The target is a carboxypeptidase-like regulatory domain-containing protein from Pigmentiphaga litoralis.

Target sequence: MKRLLIIAVLLGMSACATAPQPRPSARLPFNDAEYAALPKAGTGIVEGQIFARLRGGAVIKGAGSEIYLNPVTTLSQQWFDEAMKGNEMAGDADPRYLAAGRTAFADADGRFKFDQLPPGDYYVTGMIQWEAPTQFGVARQGGRVINKVTAENGKTANVLLGW

Starting minibinder sequence: QRSLRFERVYRRVFRLVRRFRLREGRASAEELDADIEQAYQQLREAAGPPDAQAYFLYFLQSSFSPEVKERFKEYFRKKFF

Predicted starting complex, target first:
């Protein structure tokens, strides 16, 4: 009787070698209590730069890139964990989740700033992109860059969004 | 020596940009949103999710009207955060 259980376990493991492309991950529900508990005001400053360092040493500065800052929560941590795996989120983000975030634009040097931040941890992200020549025209290079930073009242934190 | 997969993705991006330019002044907001969704699904099929998101940024940088660019940004925010 015990011999049949061992065979079933061994047969199950062979299926992992050809996993299909992951389905988008279901979003956690919006948590009213968690978001209500976030600090509402502060004097923290986050400054940074978005850039890519290419092979050969050239630097692309992400001038005009939209930078998004979002408090670390169960929802934004789910987003971060899936993004690091190269996975997608299913459906639309809750408008209240998006409303908790902030947007800034990188200047001509790829520099950005967020001020009056409540104290706490934040994800900071943007898209850095450039075109490289190919025999068939230009090819798009780059992608999403993400980092984490802590804001504290009366302090300036620095963050790099580097590809 | 570039891969044939790379060439197919690039041609698809080019066709999608051209389609948007031809429709820009004539499509309703709902038609544009449907077109944006279809464009992402085609890129995702051709390149996989991480590269498809990078190619989607190409549309944000294209010479489209502010209205079309804003609809791409809204789609991006809703889907990729």
């Amino acid at each position: 009787m015990k011999r049949l259980l061992i065979i079933a376990v061994l047969l199950g493991m062979s299926a992992c070698a050809t996993a299909p492309q992951p389905r988008p991950s279901a979003r956690l529900p919006f948590n009213d209590a968690e978001y209500a508990a976030l600090p509402k005001a502060g004097t923290g400053i986050v400054e940074g730069q978005i850039f890519a360092r290419l092979r050969g040493g050239a630097v692309i500065k992400g001038a005009g890139s939209e930078i998004y800052l979002n408090p670390v929560t169960t929802l934004s941590q789910q987003w971060f964990d899936e993004a690091m795996k190269g996975n997608e989120m299913a459906g639309d983000a809750d408008p209240r989740y998006l409303a908790a975030g902030r947007t800034a634009f990188a200047d001509a040097d790829g520099r950005f700033k967020f001020d009056q931040l409540p104290p706490g941890d934040y994800y900071v992200t943007g898209m850095i992109q450039w075109e490289a020549p190919t025999q068939f025209g230009v090819a798009r290079q780059g992608g999403r860059v993400i980092n984490k930073v802590t804001a504290e009242n009366g302090k300036t934190a620095n963050v790099l969004l580097g590809w | 020596q570039r891969s044939l997969r790379f060439e197919r993705v690039y041609r698809r991006v080019f066709r999608l940009v051209r389609r948007f330019r031809l429709r820009e002044g004539r499509a309703s907001a709902e038609e544009l949103d449907a077109d944006i969704e279809q464009a992402y699904q085609q890129l995702r099929e051709a390149a996989g999710p991480p590269d498809a998101q990078a190619y989607f940024l190409y549309f944000l940088q294209s010479s489209f009207s502010p209205e079309v660019k804003e609809r791409f940004k809204e789609y991006f925010r809703k889907k990729f955060f």

All structures and binding effects described here are predicted by computation, not measured in a laboratory.

## Variant 1: F81L

Q: What does F81L do at the binder's C-terminus?

A: Predicted affinity is higher. The phenylalanine lies against target Y68, W79 and T125, and its backbone hydrogen-bonds to R27. Leucine keeps the Y68 contact, while its backbone bonds to target W79 and Y97 instead. The smaller side chain may let the chain end settle more comfortably. This variant becomes the reference, the design to beat.

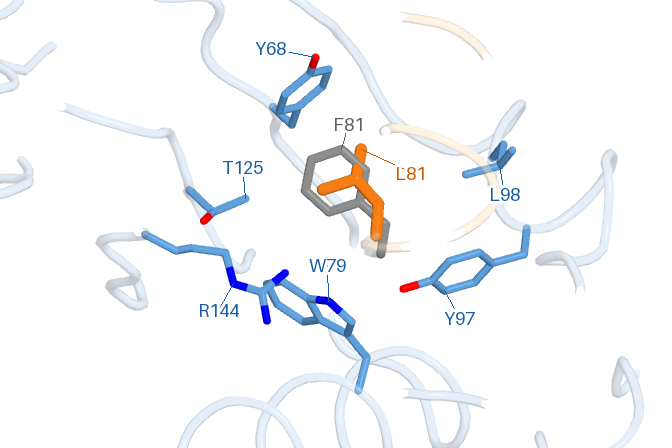
F81L with target Y68, W79 and Y97, showing the old side chain in gray, the new one in orange and target residues in blue. The close-ups each come from a single predicted structure, whose polar contacts are dashed; a bond that most other predictions lack is treated as absent in the text.

## Variant 2: R44L

Q: How does R44L fare in helix 2?

A: It is predicted to impair binding. Arginine forms a salt bridge with target E88 and a hydrogen bond to the backbone of target P22. Leucine can make neither and only grazes E88, which probably explains why R44 stays.

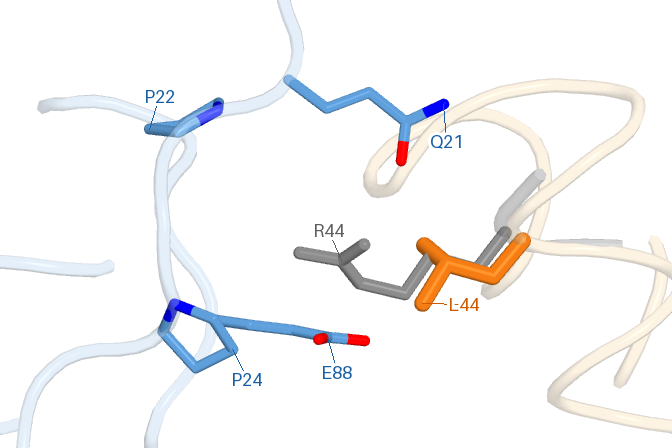
R44L with target P22 and E88.

## Variant 3: F6T and K73R

Q: What comes of pairing F6T in helix 1 with K73R in helix 4?

A: The calculation favors the pair. F6 has no consistent partner in the reference, whereas threonine rests against target A139. K73 only brushes target E66 and F105, but arginine, with its longer reach and flat charged tip, forms a salt bridge with E66 and leans on F105. Either could be responsible, and both carry forward.

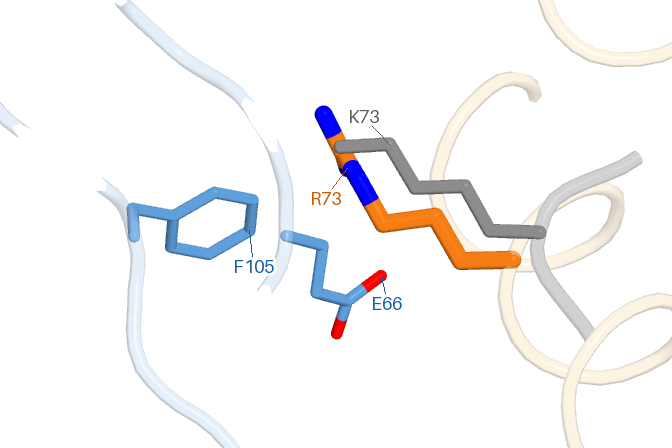
K73R with target E66 and F105.

## Variant 4: F80L

Q: What is the effect of F80L at the end of helix 4?

A: Predicted affinity is lower. The backbone keeps its hydrogen bond to target W79 and adds one to R144, but the binder shifts, and its D51 and A54 lose hold of target R140. The ring may help seat the whole binder, so F80 remains.

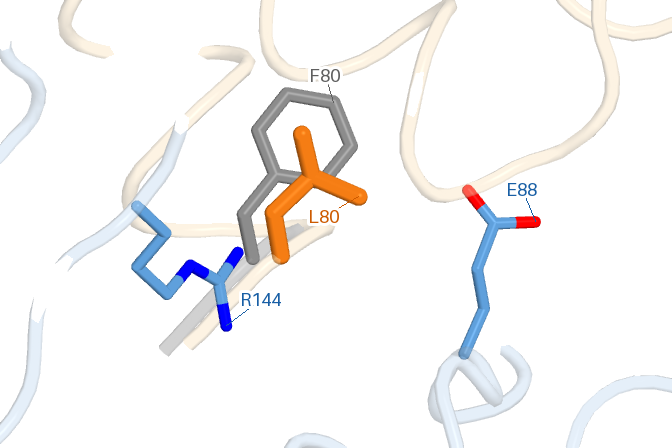
F80L with target E88 and R144.

## Variant 5: L57V and F76L

Q: What happens with L57V in helix 3 and F76L in helix 4?

A: Predicted affinity is essentially unchanged. Valine trades target M127 for Q129, while L76 loses the contacts phenylalanine makes with target Y68 and M127. Binder R73 also loses its salt bridge to target E66. Binder Q53 now reaches M127, perhaps compensating in part. The reference stands.

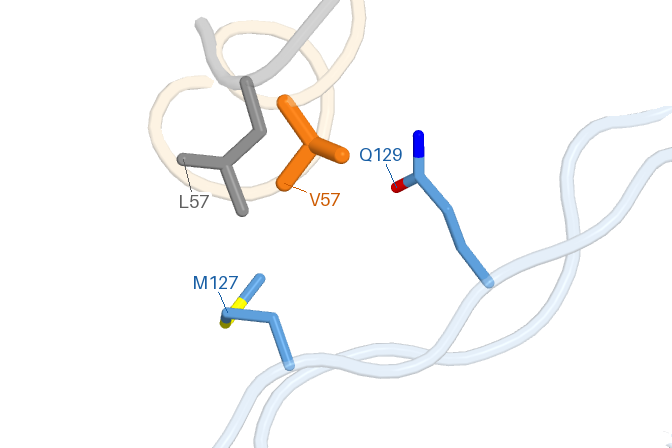
L57V with target M127 and Q129.

## Variant 6: F56Y

Q: How is F56Y, an added hydroxyl in helix 3, received?

A: It is disfavored by the calculation and dropped. Neither ring touches the target consistently, so direct contacts offer no explanation. Nearby binder A54 loses its backbone hydrogen bond to target Q129 and its contact with R140, suggesting an indirect effect on how the helix sits.

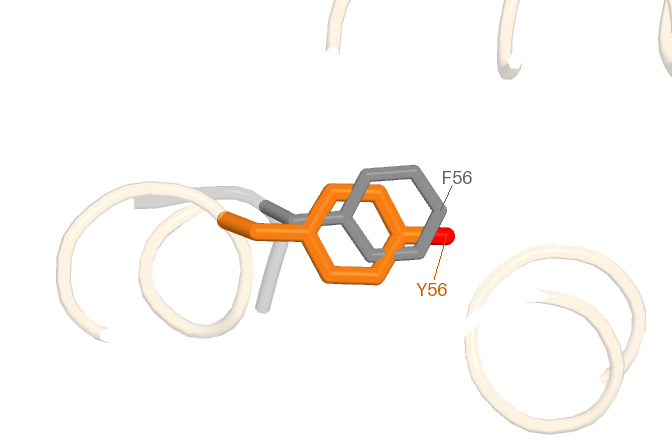
F56Y, with no target residue close enough to be drawn.

## Variant 7: S3A, Y10K and P49G

Q: What follows from S3A and Y10K in helix 1, plus P49G in a loop?

A: Together they are predicted to improve binding. A3 keeps serine's contact with target F136 and adds G137. K10 exchanges tyrosine's hydrogen bond to the target R140 backbone for a salt bridge with E131, and binder T6 now bonds to that backbone. G49 gives up proline's contact with target E88 but makes a backbone hydrogen bond to Q21.

The new charge pair is a plausible contributor, though no mutation is tested alone. All three join the reference.

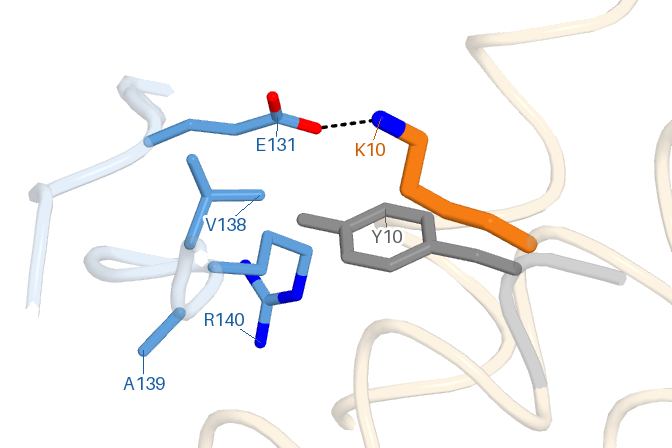
Y10K with target E131, V138, A139 and R140.

## Variant 8: A3M and R44Q

Q: How do A3M in helix 1 and R44Q in helix 2 perform?

A: Predicted affinity falls, and neither is kept. Methionine retains target F136 but loses G137. Glutamine reduces the salt bridge with target E88 to a hydrogen bond. That echoes R44L and suggests the charge matters, although methionine may share the blame.

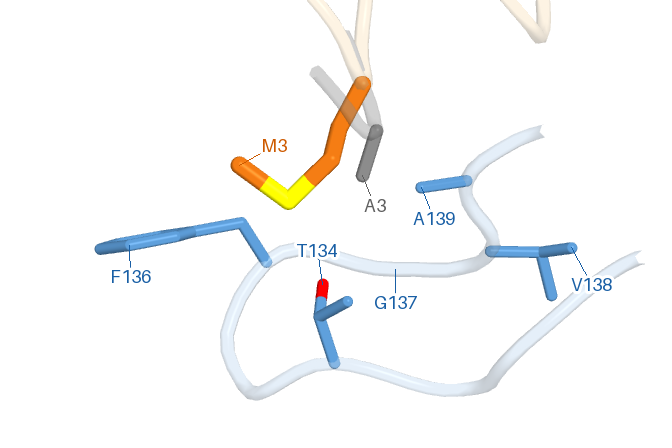
A3M with target F136 and G137.

## Variant 9: Y58Q and K79Q

Q: What does glutamine do in helices 3 and 4, through Y58Q and K79Q?

A: The calculation disfavors this combination. Y58 hydrogen-bonds to target E131, while the shorter glutamine finds no lasting partner. Q79 replaces lysine's salt bridge to target D92 with a hydrogen bond and loses the backbone bond to R27. Both loosen ties to acidic residues, so either could account for the result. The reference holds.

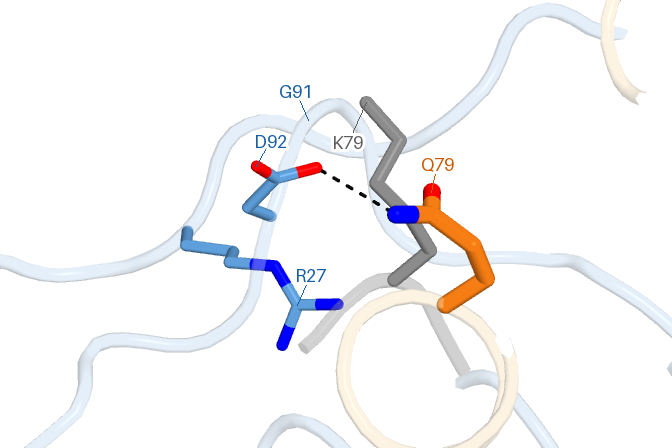
K79Q with target R27, G91 and D92.

## Variant 10: A3I and K78Y

Q: What do the bulkier A3I in helix 1 and K78Y in helix 4 bring?

A: They are predicted to impair binding and are set aside. Isoleucine touches target T134 and F136 but, like methionine, loses G137. Tyrosine preserves the backbone bonds to target R27 and A93 and reaches P95 and L98, yet cannot form lysine's salt bridge with D92. The added nonpolar contact apparently does not offset the losses.

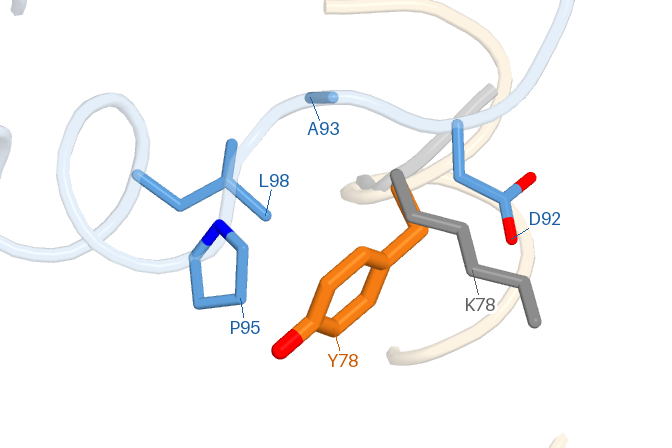
K78Y with target D92, A93, P95 and L98.

## Variant 11: Q53A

Q: What does Q53A change in helix 3?

A: Predicted affinity is much lower. The glutamine hydrogen-bonds to target R144, and alanine has no polar group to take over. Binder A3, G49 and A54 also lose contacts, so Q53 may help position a wider stretch of the interface. It stays.

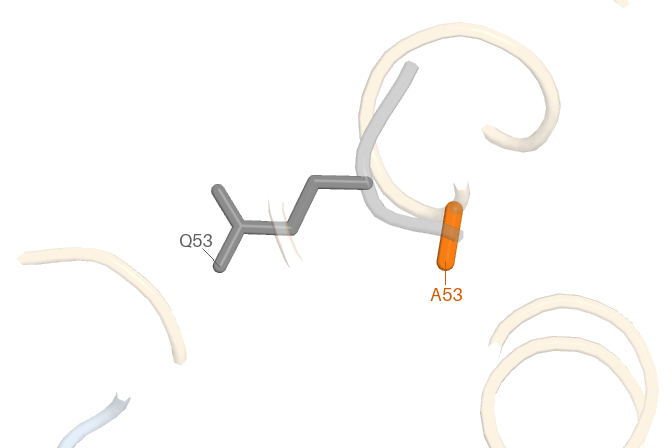
Q53A, with the old binder laid onto the new pose and no target residue close enough to be drawn.

## Variant 12: D51Q

Q: What results from D51Q, which removes a charge from helix 3?

A: It is predicted to impair binding severely. Aspartate forms a salt bridge with target R140, whereas glutamine merely skims target V9. The binder shifts, and its R2, A3 and T6 lose contacts. The salt bridge looks like an anchor, and D51 is retained.

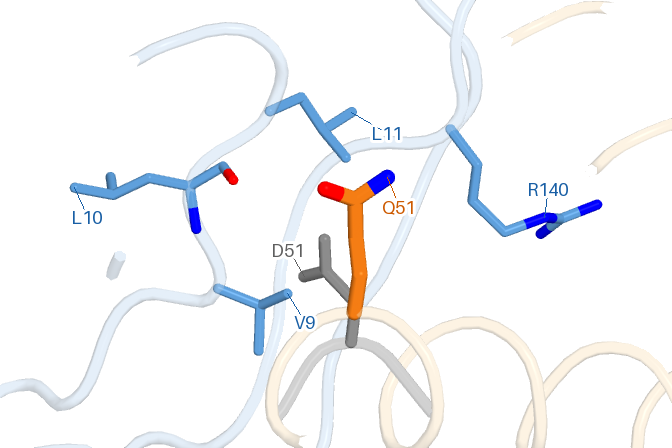
D51Q with target V9 and R140.

## Variant 13: R12K and A52H

Q: Where do R12K in helix 1 and A52H in helix 3 lead?

A: Predicted affinity rises. Position 12 has no regular target partner before or after. Neither does A52, but histidine is long and polar enough to hydrogen-bond to target E88. Binder D51 and A54 gain contacts with target R140 and M127, respectively, while a few others lapse. Histidine seems the likelier cause, but it is not tested alone. The pair enters the reference.

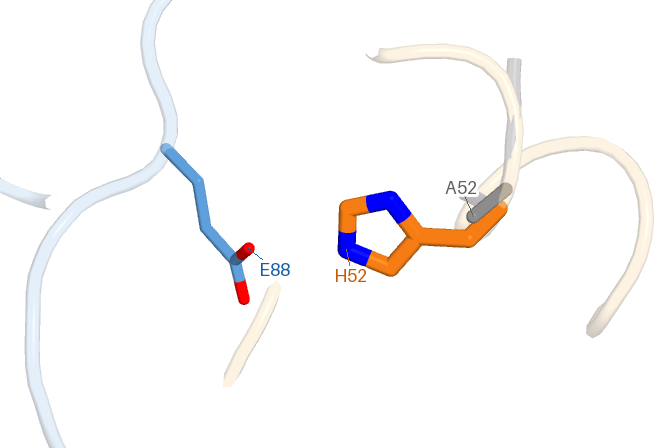
A52H with target E88.

## Variant 14: R44K, D51Q and A54V

Q: How does R44K in helix 2 combine with D51Q and A54V in helix 3?

A: The set is disfavored by the calculation and not adopted. Lysine preserves the salt bridge to target E88. Q51 again loses the one to target R140, this time bonding to the G142 backbone. Valine adds contacts with target Q141 and G142 but lacks alanine's backbone bond to Q129. Given its effect alone, D51Q is the main suspect.

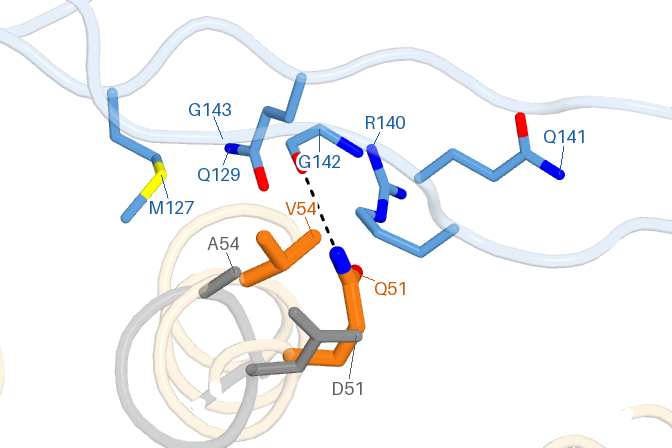
A54V and D51Q with target M127, Q129, R140, Q141 and G142.

## Variant 15: R2S

Q: What does R2S do at the start of helix 1?

A: Predicted affinity stays about level. Arginine rests on target A139 but sits near the like charge of target R140. Serine removes that repulsion along with most of the contact, and the effects may cancel. The reference keeps R2.

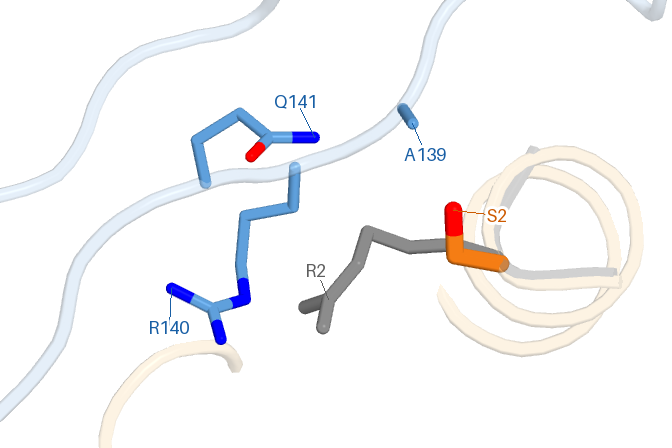
R2S with target A139 and R140.

## Variant 16: P50D and K78R

Q: What is the outcome of P50D in the loop before helix 3, with K78R in helix 4?

A: Predicted affinity drops sharply, and both are discarded. Proline only grazes target G86, and aspartate has no stable partner. Arginine reproduces lysine's contacts with target R27, D92 and A93. These local contacts do not explain the drop. Binder Q1, R2 and A3 all lose contacts, so the cause may be indirect, perhaps a loop altered by losing its rigid proline.

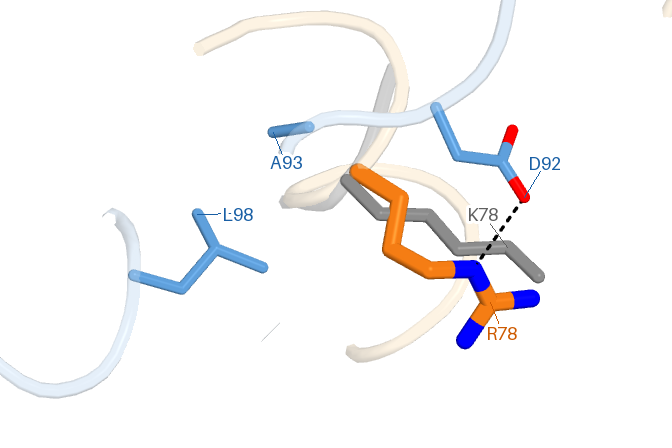
K78R with target D92, A93 and L98.

## What this target wants

The best design is variant 13, carrying S3A, F6T, Y10K, R12K, P49G, A52H, K73R and F81L. Its predicted affinity is much higher than the starting design's, and its interface is modelled with confidence.

Final sequence: QRALRTERVKRKVFRLVRRFRLREGRASAEELDADIEQAYQQLREAAGGPDHQAYFLYFLQSSFSPEVKERFREYFRKKFL

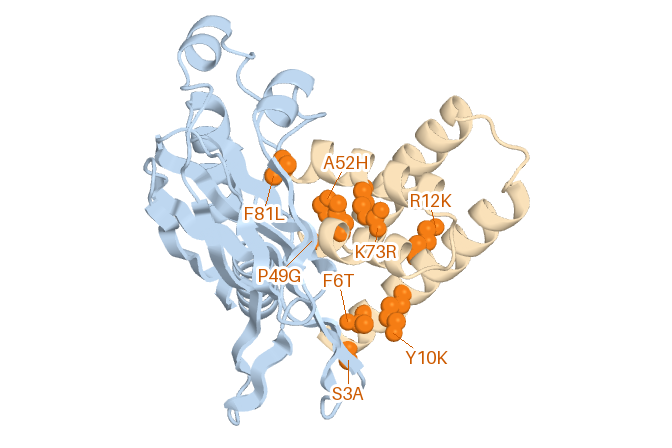
The final complex, with the target in pale blue, the binder in pale orange and side chains that differ from the start as orange spheres.

The predictions most clearly favor an acidic residue at binder position 51, facing target R140, and a hydrogen-bonding glutamine at 53, facing R144. They also favor positive charges opposite the target's acids: binder R44 at E88, K10 at E131, and K78 and K79 at D92, though only position 44 is tested alone. Binder H52 and Y58 add hydrogen bonds to target E88 and E131.

Around target Y68, the calculation prefers phenylalanine at binder position 80 and leucine at 81. Along target F136 to R140, the best design uses small residues, binder A3 and T6.

The changes to avoid, by these predictions, are neutralizing binder D51 or R44, shortening Q53, swapping F80 for leucine and adding a hydroxyl to F56. Enlarging A3 and replacing P50 also call for caution, though both are tried only alongside other mutations.